# Fitting a minibinder to a DUF4426 protein

How do you cover a surface where oily aromatic rings sit beside amides and acids? Nonpolar groups benefit from burial, while polar ones need partners to replace the water they lose. A site on a DUF4426 domain-containing protein from Oceanospirillaceae poses this problem for a 65-residue helical minibinder.

All structures and outcomes here come from computed predictions of the interface, not from measurements.

Target: MNVYQFLQTHRSRLIQYLTIGFALLFASLSWAEQKITVGDYEVHYSAFNSSFLQPKVAESYGIQRSKYRGVVNITVLKKGADGKTTPARAFIKGKVKNLIEQTNNLNFRPIIESDAIYHIAEFKISSEDTLTFNLDIQPDPNQPAFPLSFRQAVYPE

Starting binder: DDELLRALMARLRRAKRRRRRSGGGGSDREFTEVMRELLRIAKESGNPNAAFILKLELRFFERSQ

Predicted structure:
């Protein structure tokens, strides 16, 4: 029996399995939140053009506002024994890579607020691009860093 | 994705213009409520970039009060 004959003779069951498998794939894609979980840590990430910030807001956070500059934020939350999360400061190293394989180091700095800790780095936006971020995140200095990699489309705007 | 971000930023800009025209403490409360609503929309729509931007905008405004 070849694949063609199998598909013809088991059509309704195969359609059902393919539909279920397709639905499960879409369910996974519906969880396209920009975060990862590593042990007790939940890491949220975002990257965007600095021009979306109002000038005074960018200034207050030490961000150079420009259509040619992006901002990447990493927020680390630690889950406690009670199931609640608290902000955690982390040491972050990493690079950003463009579509033509040029890489630049990212210089992260913490921004500490009363109920939040952000880790901000700025990066160059030269043209419409898809950037790859490759980061090592270390919230506990006594444990190895863990990797985070993600992509973000960017535009000078 | 960028369409939602731009739409939310446009609504924020309109709310900011309305606040400037109205003045006073009542307009600050309305503006805060608009920003919180926009932040809720960003979170519910799964747009983390818009959510972070709006969070920074809201925190800045609250500190300046």
């Amino acid at each position: 029996m070849n694949v063609y004959q199998f598909l013809q003779t088991h059509r309704s069951r195969l359609i059902q399995y393919l539909t279920i498998g397709f639905a499960l794939l879409f369910a996974s894609l519906s969880w396209a939140e920009q975060k990862i979980t590593v042990g007790d840590y939940e890491v949220h990430y975002s990257a965007f053009n600095s021009s979306f910030l109002q000038p005074k807001v960018a200034e207050s956070y030490g961000i150079q506002r420009s259509k040619y500059r992006g901002v990447v934020n990493i927020t680390v939350l630690k889950k406690g024994a009670d199931g609640k999360t608290t902000p955690a400061r982390a040491f972050i190293k990493g690079k950003v890579k463009n579509l033509i394989e040029q890489t630049n180091n990212l210089n992260f700095r913490p921004i500490i607020e009363s109920d939040a800790i952000y880790h901000i780095a700025e990066f160059k936006i030269s043209s419409e691009d898809t950037l790859t971020f490759n980061l090592d995140i270390q919230p506990d200095p006594n444990q190895p860093a863990f990797p985070l990699s993600f992509r973000q489309a960017v535009y000078p705007e | 994705d960028d369409e939602l971000l731009r739409a939310l930023m446009a609504r924020l800009r309109r709310a900011k213009r309305r606040r400037r025209r109205s003045g006073g403490g009542g307009s600050d409360r309305e503006f805060t409520e608009v920003m919180r609503e926009l932040l809720r929309i960003a979170k519910e729509s799964g747009n983390p970039n818009a959510a972070f931007i709006l969070k920074l905008e809201l925190r800045f405004f609250e500190r300046s009060q």

The binder meets the site with helices 1 and 3. Each round modifies the incumbent, the best design so far, and substitutions carry forward only if the variant outperforms it.

## 1. What does R59F do?

Binder Arg59, on helix 3, forms salt bridges with target Glu113 and Asp115 and hydrogen-bonds to target Tyr118.

Result: A large predicted loss, with no reliable binding arrangement. Phenylalanine cannot make those polar bonds, which may matter in this particular design.

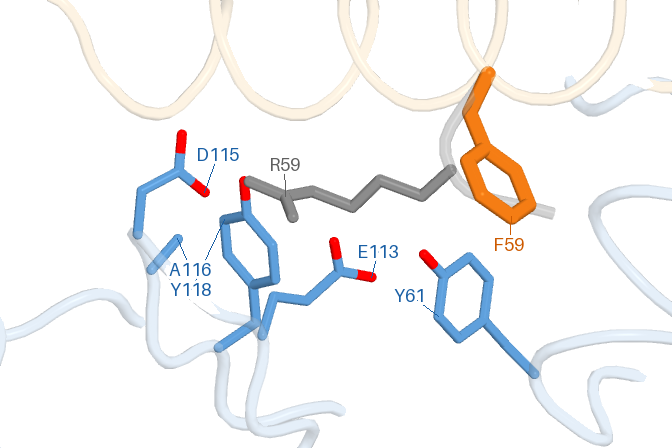
R59F near target Glu113, Asp115 and Tyr118, with the old side chain gray, the new one orange and target residues blue. Here and below, any dashes link polar atoms that lie close in one sampled model; the text counts only contacts that most of the models share.

## 2. How does E57D/R59K fare?

Binder Glu57, on helix 3, hydrogen-bonds to target Gln54's backbone and side chain and touches target Val57. Binder Arg59 pairs with the target's acids.

Result: The pair scores far below the incumbent and cannot be placed confidently. Both charges survive, suggesting that reach or geometry matters at one or both positions.

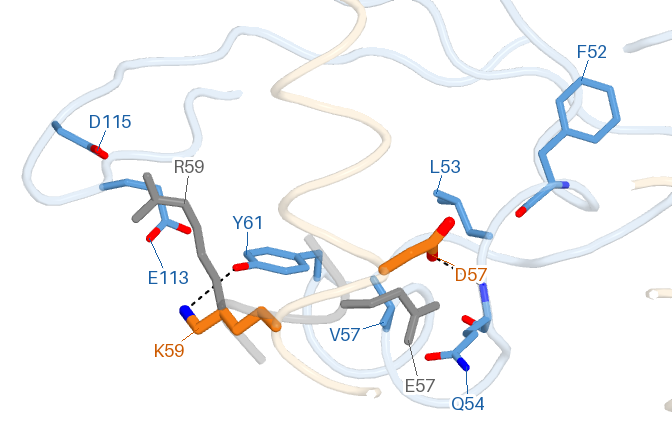
E57D/R59K with target Gln54, Val57, Glu113 and Asp115.

## 3. What follows from M9S?

Binder Met9, on helix 1, rests against target Phe52.

Result: M9S is computed to be strongly unfavorable. Serine only grazes the ring, while binder Lys16 loses target Gln54 and binder Leu56 loses target Leu53. Methionine's long nonpolar chain probably helps seat the binder.

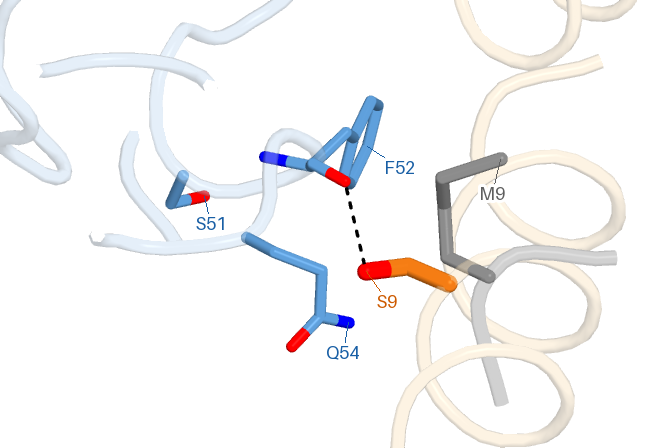
M9S near target Phe52 and Gln54, with the old binder overlaid on the new pose.

## 4. What about D2N/F52L?

Binder Asp2, on helix 1, scarcely reaches target Tyr155. Binder Phe52, on helix 3, nestles among target Phe48, Asn73, Tyr118 and Ile120.

Result: The variant underperforms badly in silico, and its placement is uncertain. Losing the well-packed ring is the likelier cause, though neither substitution is tested alone.

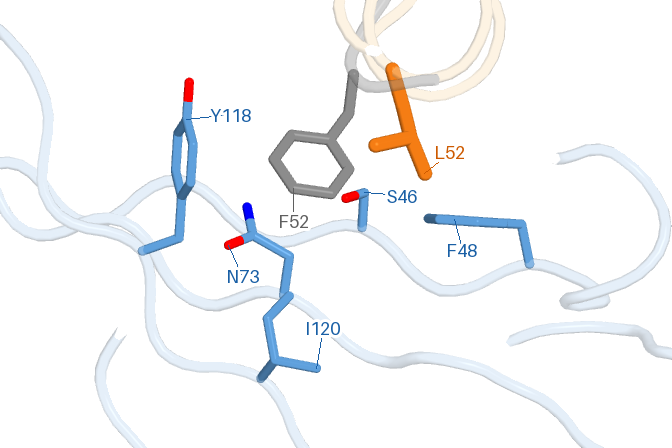
F52L overlaid on the earlier pose, among target Phe48, Asn73, Tyr118 and Ile120.

## 5. What does I53Y change?

Binder Ile53, on helix 3, contacts target Phe48 and Phe52.

Result: Tyrosine is predicted to be severely damaging. No trustworthy complex emerges, perhaps because its larger ring crowds the target's aromatics.

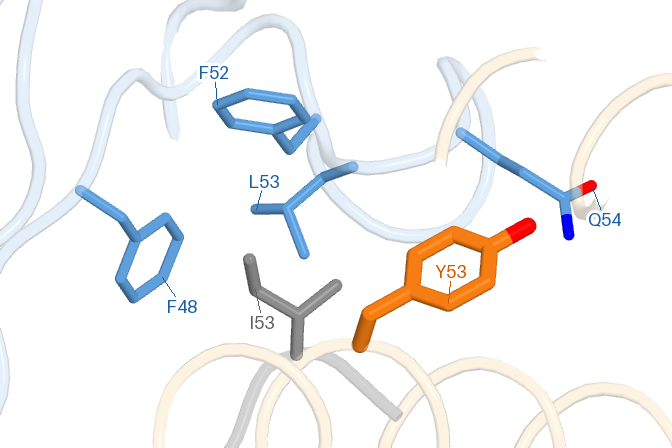
I53Y overlaid on the earlier pose, beside target Phe48 and Phe52.

## 6. How does L5K compare?

Binder Leu5, on helix 1, leans on target Phe52.

Result: It scores far below the incumbent, without a dependable docking. A charged side chain is probably a poor cover for this nonpolar ring.

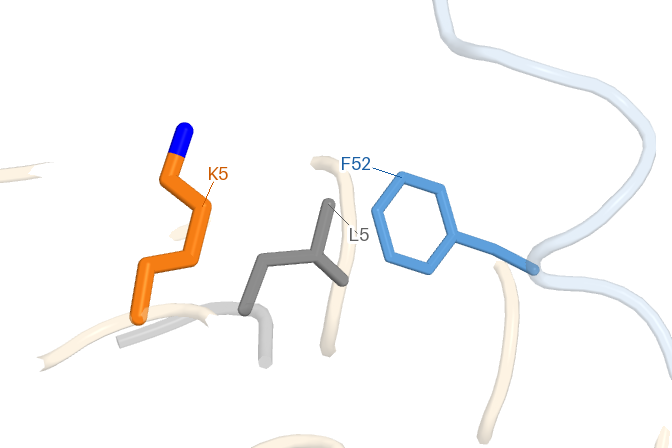
L5K overlaid on the earlier pose, beside target Phe52.

## 7. What happens with R63H?

Binder Arg63, on helix 3, hydrogen-bonds to target Tyr61 and forms a salt bridge with target Glu113.

Result: The predicted loss is large and the binding geometry unresolved. Histidine, shorter and mostly neutral, likely cannot replace arginine's charge pairing.

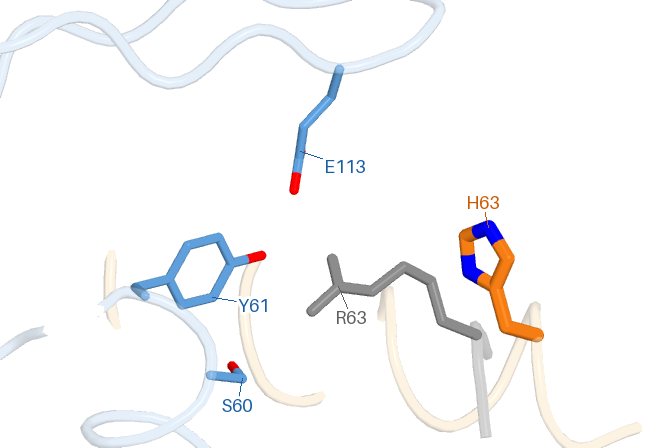
R63H overlaid on the earlier pose, near target Tyr61 and Glu113.

## 8. What does K16R/F60Y do?

Binder Lys16, on helix 1, touches and hydrogen-bonds to target Gln54. Binder Phe60, on helix 3, lies against target Lys56, Val57 and Ser60.

Result: The pair outperforms the starting design in silico and becomes the incumbent. Both new residues keep the same partners, so the contacts do not explain the gain, and neither substitution can be credited alone.

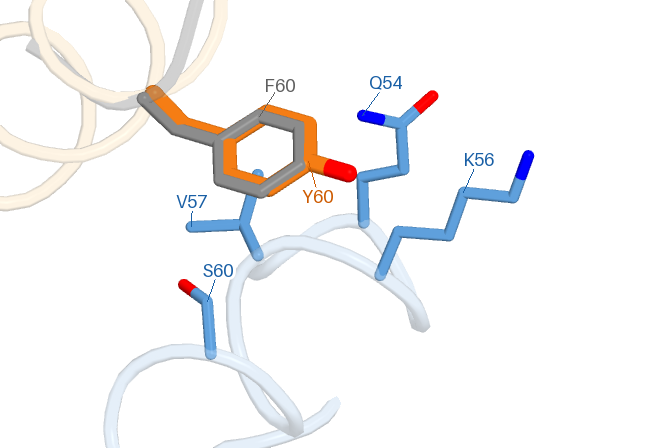
F60Y with target Lys56, Val57 and Ser60.

## 9. How does E57L fare?

Binder Glu57 now hydrogen-bonds to target Gln54's backbone and contacts target Val57.

Result: Leucine is computed to be highly unfavorable, leaving no convincing complex. Its side chain cannot accept that hydrogen bond, a plausible cause.

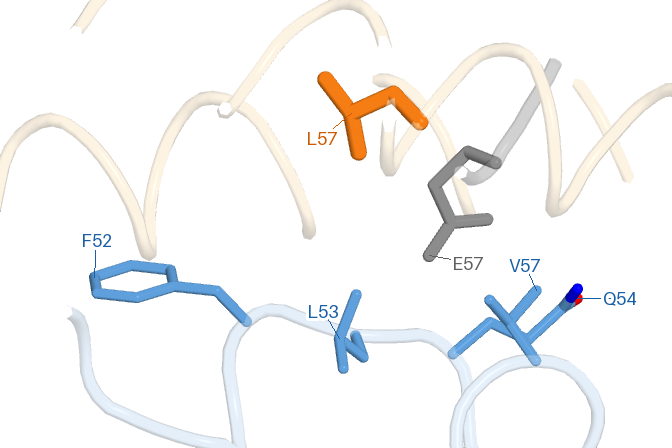
E57L overlaid on the earlier pose, near target Gln54 and Val57.

## 10. What follows from R63F?

In the incumbent, binder Arg63 hydrogen-bonds to target Ser60 and Tyr61 and pairs with target Glu113.

Result: A predicted loss. The binder sits differently, with its Phe63 against target Lys56, Val57 and Ser60. That packing apparently fails to repay the lost polar bonds.

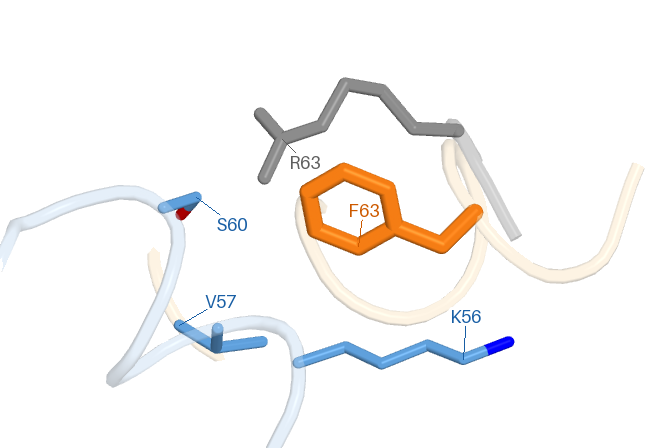
R63F near target Lys56, Val57 and Ser60, with the old binder overlaid on the new pose.

## 11. What about F52Y/R63T?

Binder Phe52 contacts target Phe48, Asn73 and Tyr118, while binder Arg63 bonds to target Ser60, Tyr61 and Glu113.

Result: This variant scores far below the incumbent, with no reliable placement. Burying a hydroxyl, losing the salt bridge, or both could be responsible.

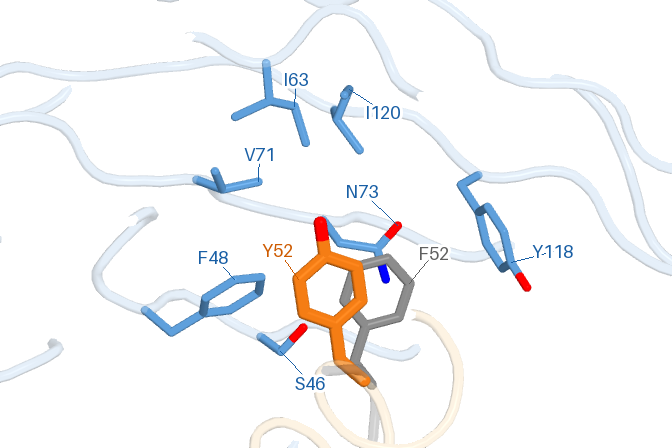
F52Y overlaid on the earlier pose, among target Phe48, Asn73, Tyr118 and Ile120.

## 12. How does R6W/F52Y compare?

Binder Arg6, on helix 1, touches target Phe52 and forms a salt bridge with target Glu157. Binder Phe52 sits among target Phe48, Asn73 and Tyr118.

Result: The combination is predicted to be very damaging, its geometry uncertain. Sharing F52Y with round 11 casts suspicion on the hydroxyl, but both variants also sacrifice an arginine.

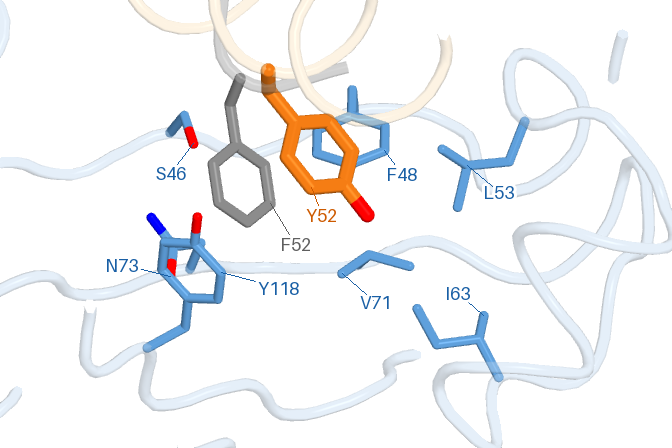
F52Y overlaid on the earlier pose, near target Phe48, Leu53, Asn73 and Tyr118.

## 13. What does R16Q/Y60W change?

Binder Arg16 hydrogen-bonds to target Gln54, and binder Tyr60 covers target Lys56, Val57 and Ser60.

Result: The pair is predicted to be tolerated, roughly tying the incumbent, which stays. Binder Gln16 hardly reaches target Gln54, while binder Trp60 retains target Lys56 and Val57. New packing between binder Glu57 and target Gln54 may compensate.

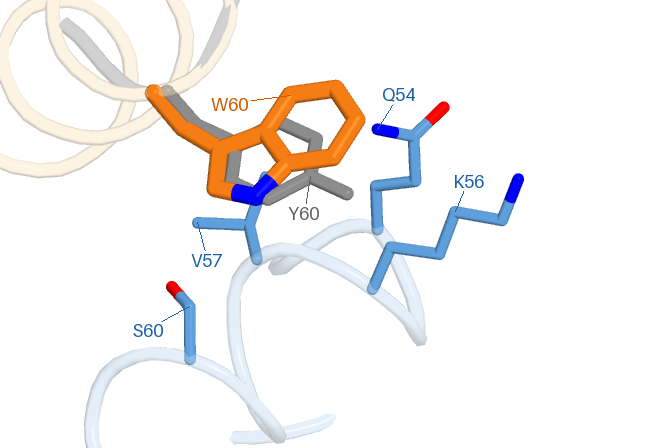
Y60W with target Lys56, Val57 and Ser60.

## 14. What happens with E57Y?

Binder Glu57 holds the target backbone at Gln54, beside target Val57.

Result: A steep predicted loss, with no credible docking. Alongside the aspartate and leucine variants, this suggests a need for glutamate's combination of length and carboxylate.

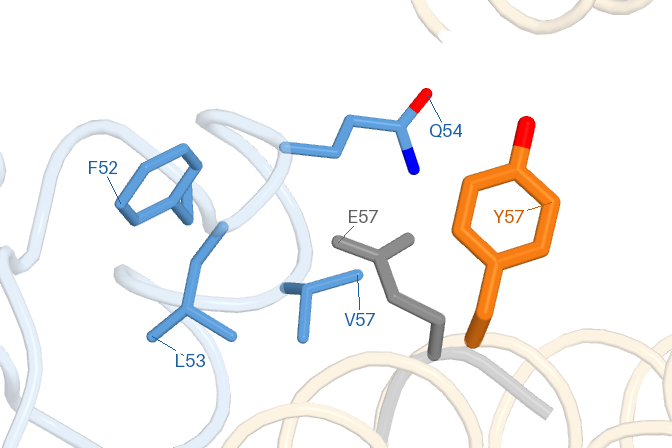
E57Y overlaid on the earlier pose, near target Gln54 and Val57.

## 15. How does L5V/P48H fare?

Binder Leu5 touches target Phe52, and binder Pro48, on helix 3, rests on target Gln34.

Result: The pair underperforms sharply in silico. The binder shifts, its Val5 only brushing target Phe52. Binder His48 contacts target His44 and Leu77, and its backbone hydrogen-bonds to target Glu33. Either substitution could drive the rearrangement.

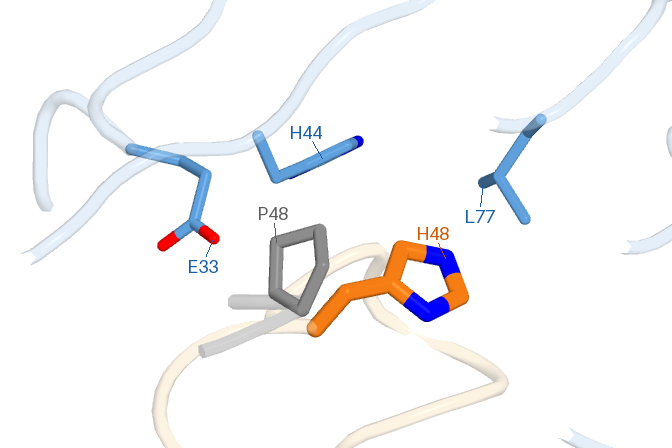
P48H near target Glu33, His44 and Leu77, with the old binder overlaid on the new pose.

## 16. What does M9S do in this incumbent?

With K16R/F60Y in place, binder Met9 still lies against target Phe52.

Result: Serine again scores far below methionine. It barely meets the ring, and binder Arg16 loses its hydrogen bond to target Gln54. New contacts, including binder Asp2 with target Tyr155, apparently cannot replace the missing nonpolar cover.

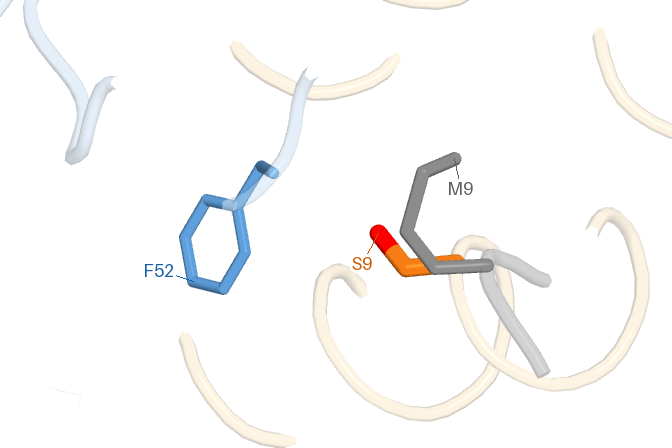
M9S beside target Phe52.

## 17. What about L56Q/E57H?

Binder Leu56, on helix 3, fits against target Leu53, Tyr61 and Tyr118. Its neighbor Glu57 bonds to target Gln54's backbone.

Result: The pair is computed to be strongly unfavorable and yields no dependable complex. Adding polarity to a hydrophobic patch may hurt, but losing the glutamate could suffice.

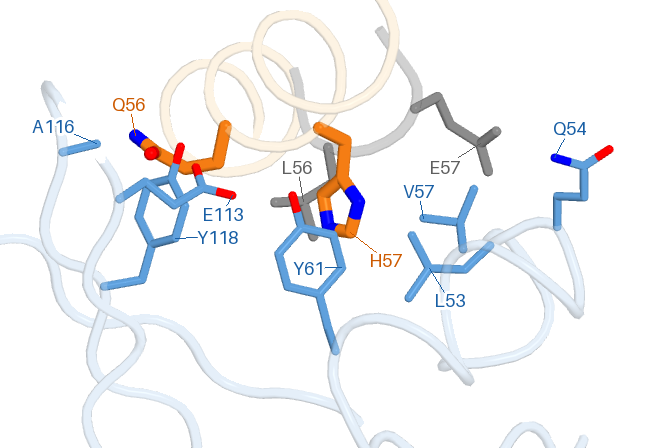
L56Q/E57H overlaid on the earlier pose, near target Leu53, Gln54, Tyr61 and Tyr118.

## 18. What follows from P48N?

Binder Pro48 touches target Gln34 without hydrogen-bonding to it.

Result: A predicted gain, and P48N joins the incumbent. Binder Asn48 keeps that contact, hydrogen-bonds to target Gln34 through its own backbone, and bonds to the target backbone at Gln34 and Tyr45. Asparagine supplies a backbone NH and a side-chain amide, both absent from proline, which probably explains the benefit.

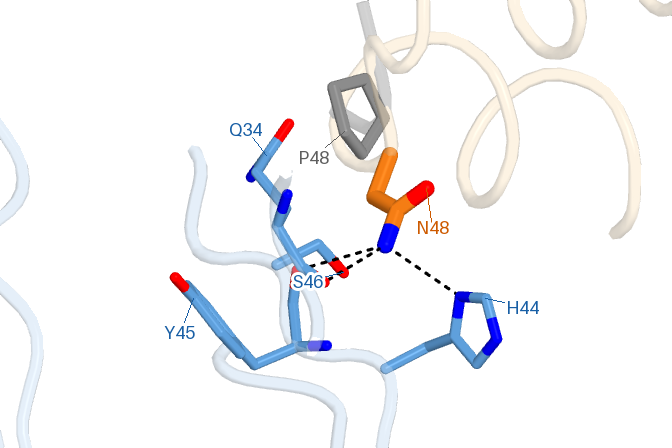
P48N with target Gln34, His44, Tyr45 and Ser46.

## 19. What does R59F do in this incumbent?

Binder Arg59 now touches target Glu113, forms a salt bridge with target Asp115 and hydrogen-bonds to target Tyr118.

Result: R59F scores about level with the incumbent and is not kept. Binder Phe59 lies against target Glu113, Ala116 and Tyr118. The contrast with round 1 suggests that the intervening substitutions make this arginine's polar bonds dispensable.

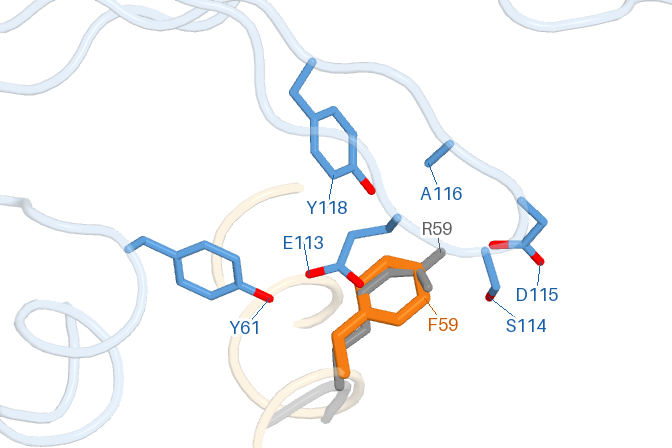
R59F with target Glu113, Asp115, Ala116 and Tyr118.

## What this target wants

The best design carries K16R/P48N/F60Y, scores above the start and has a confidently predicted interface.

Final binder: DDELLRALMARLRRARRRRRRSGGGGSDREFTEVMRELLRIAKESGNNNAAFILKLELRYFERSQ

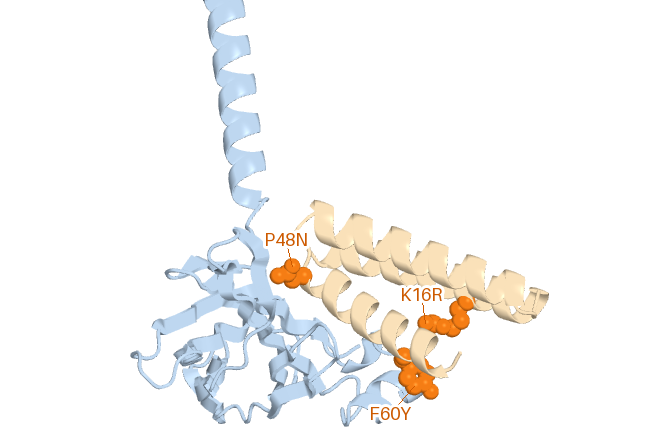
The final complex, with the target pale blue, the binder pale orange and side chains that differ from the start as orange spheres.

The predictions favor a closely fitted nonpolar center. Binder Leu5, Met9 and Ile53 cover target Phe52, while binder Phe52 and Leu56 pack around target Tyr118, although evidence for those last two binder positions comes only from paired substitutions.

Around that center, they favor polar groups with suitable reach: binder Asn48 and Glu57 for the target backbone, and binder Arg63 for target Tyr61 and Glu113. Binder Asn49 also bonds to the target backbone but is never varied. Binder positions 16 and 60 look more permissive, though only aromatics are tried at 60, and position 59 accepts phenylalanine only in the improved design.

On the binder, the predictions argue against charge at position 5, a small polar residue at 9, a bulky ring at 53, and giving up Glu57 or Arg63.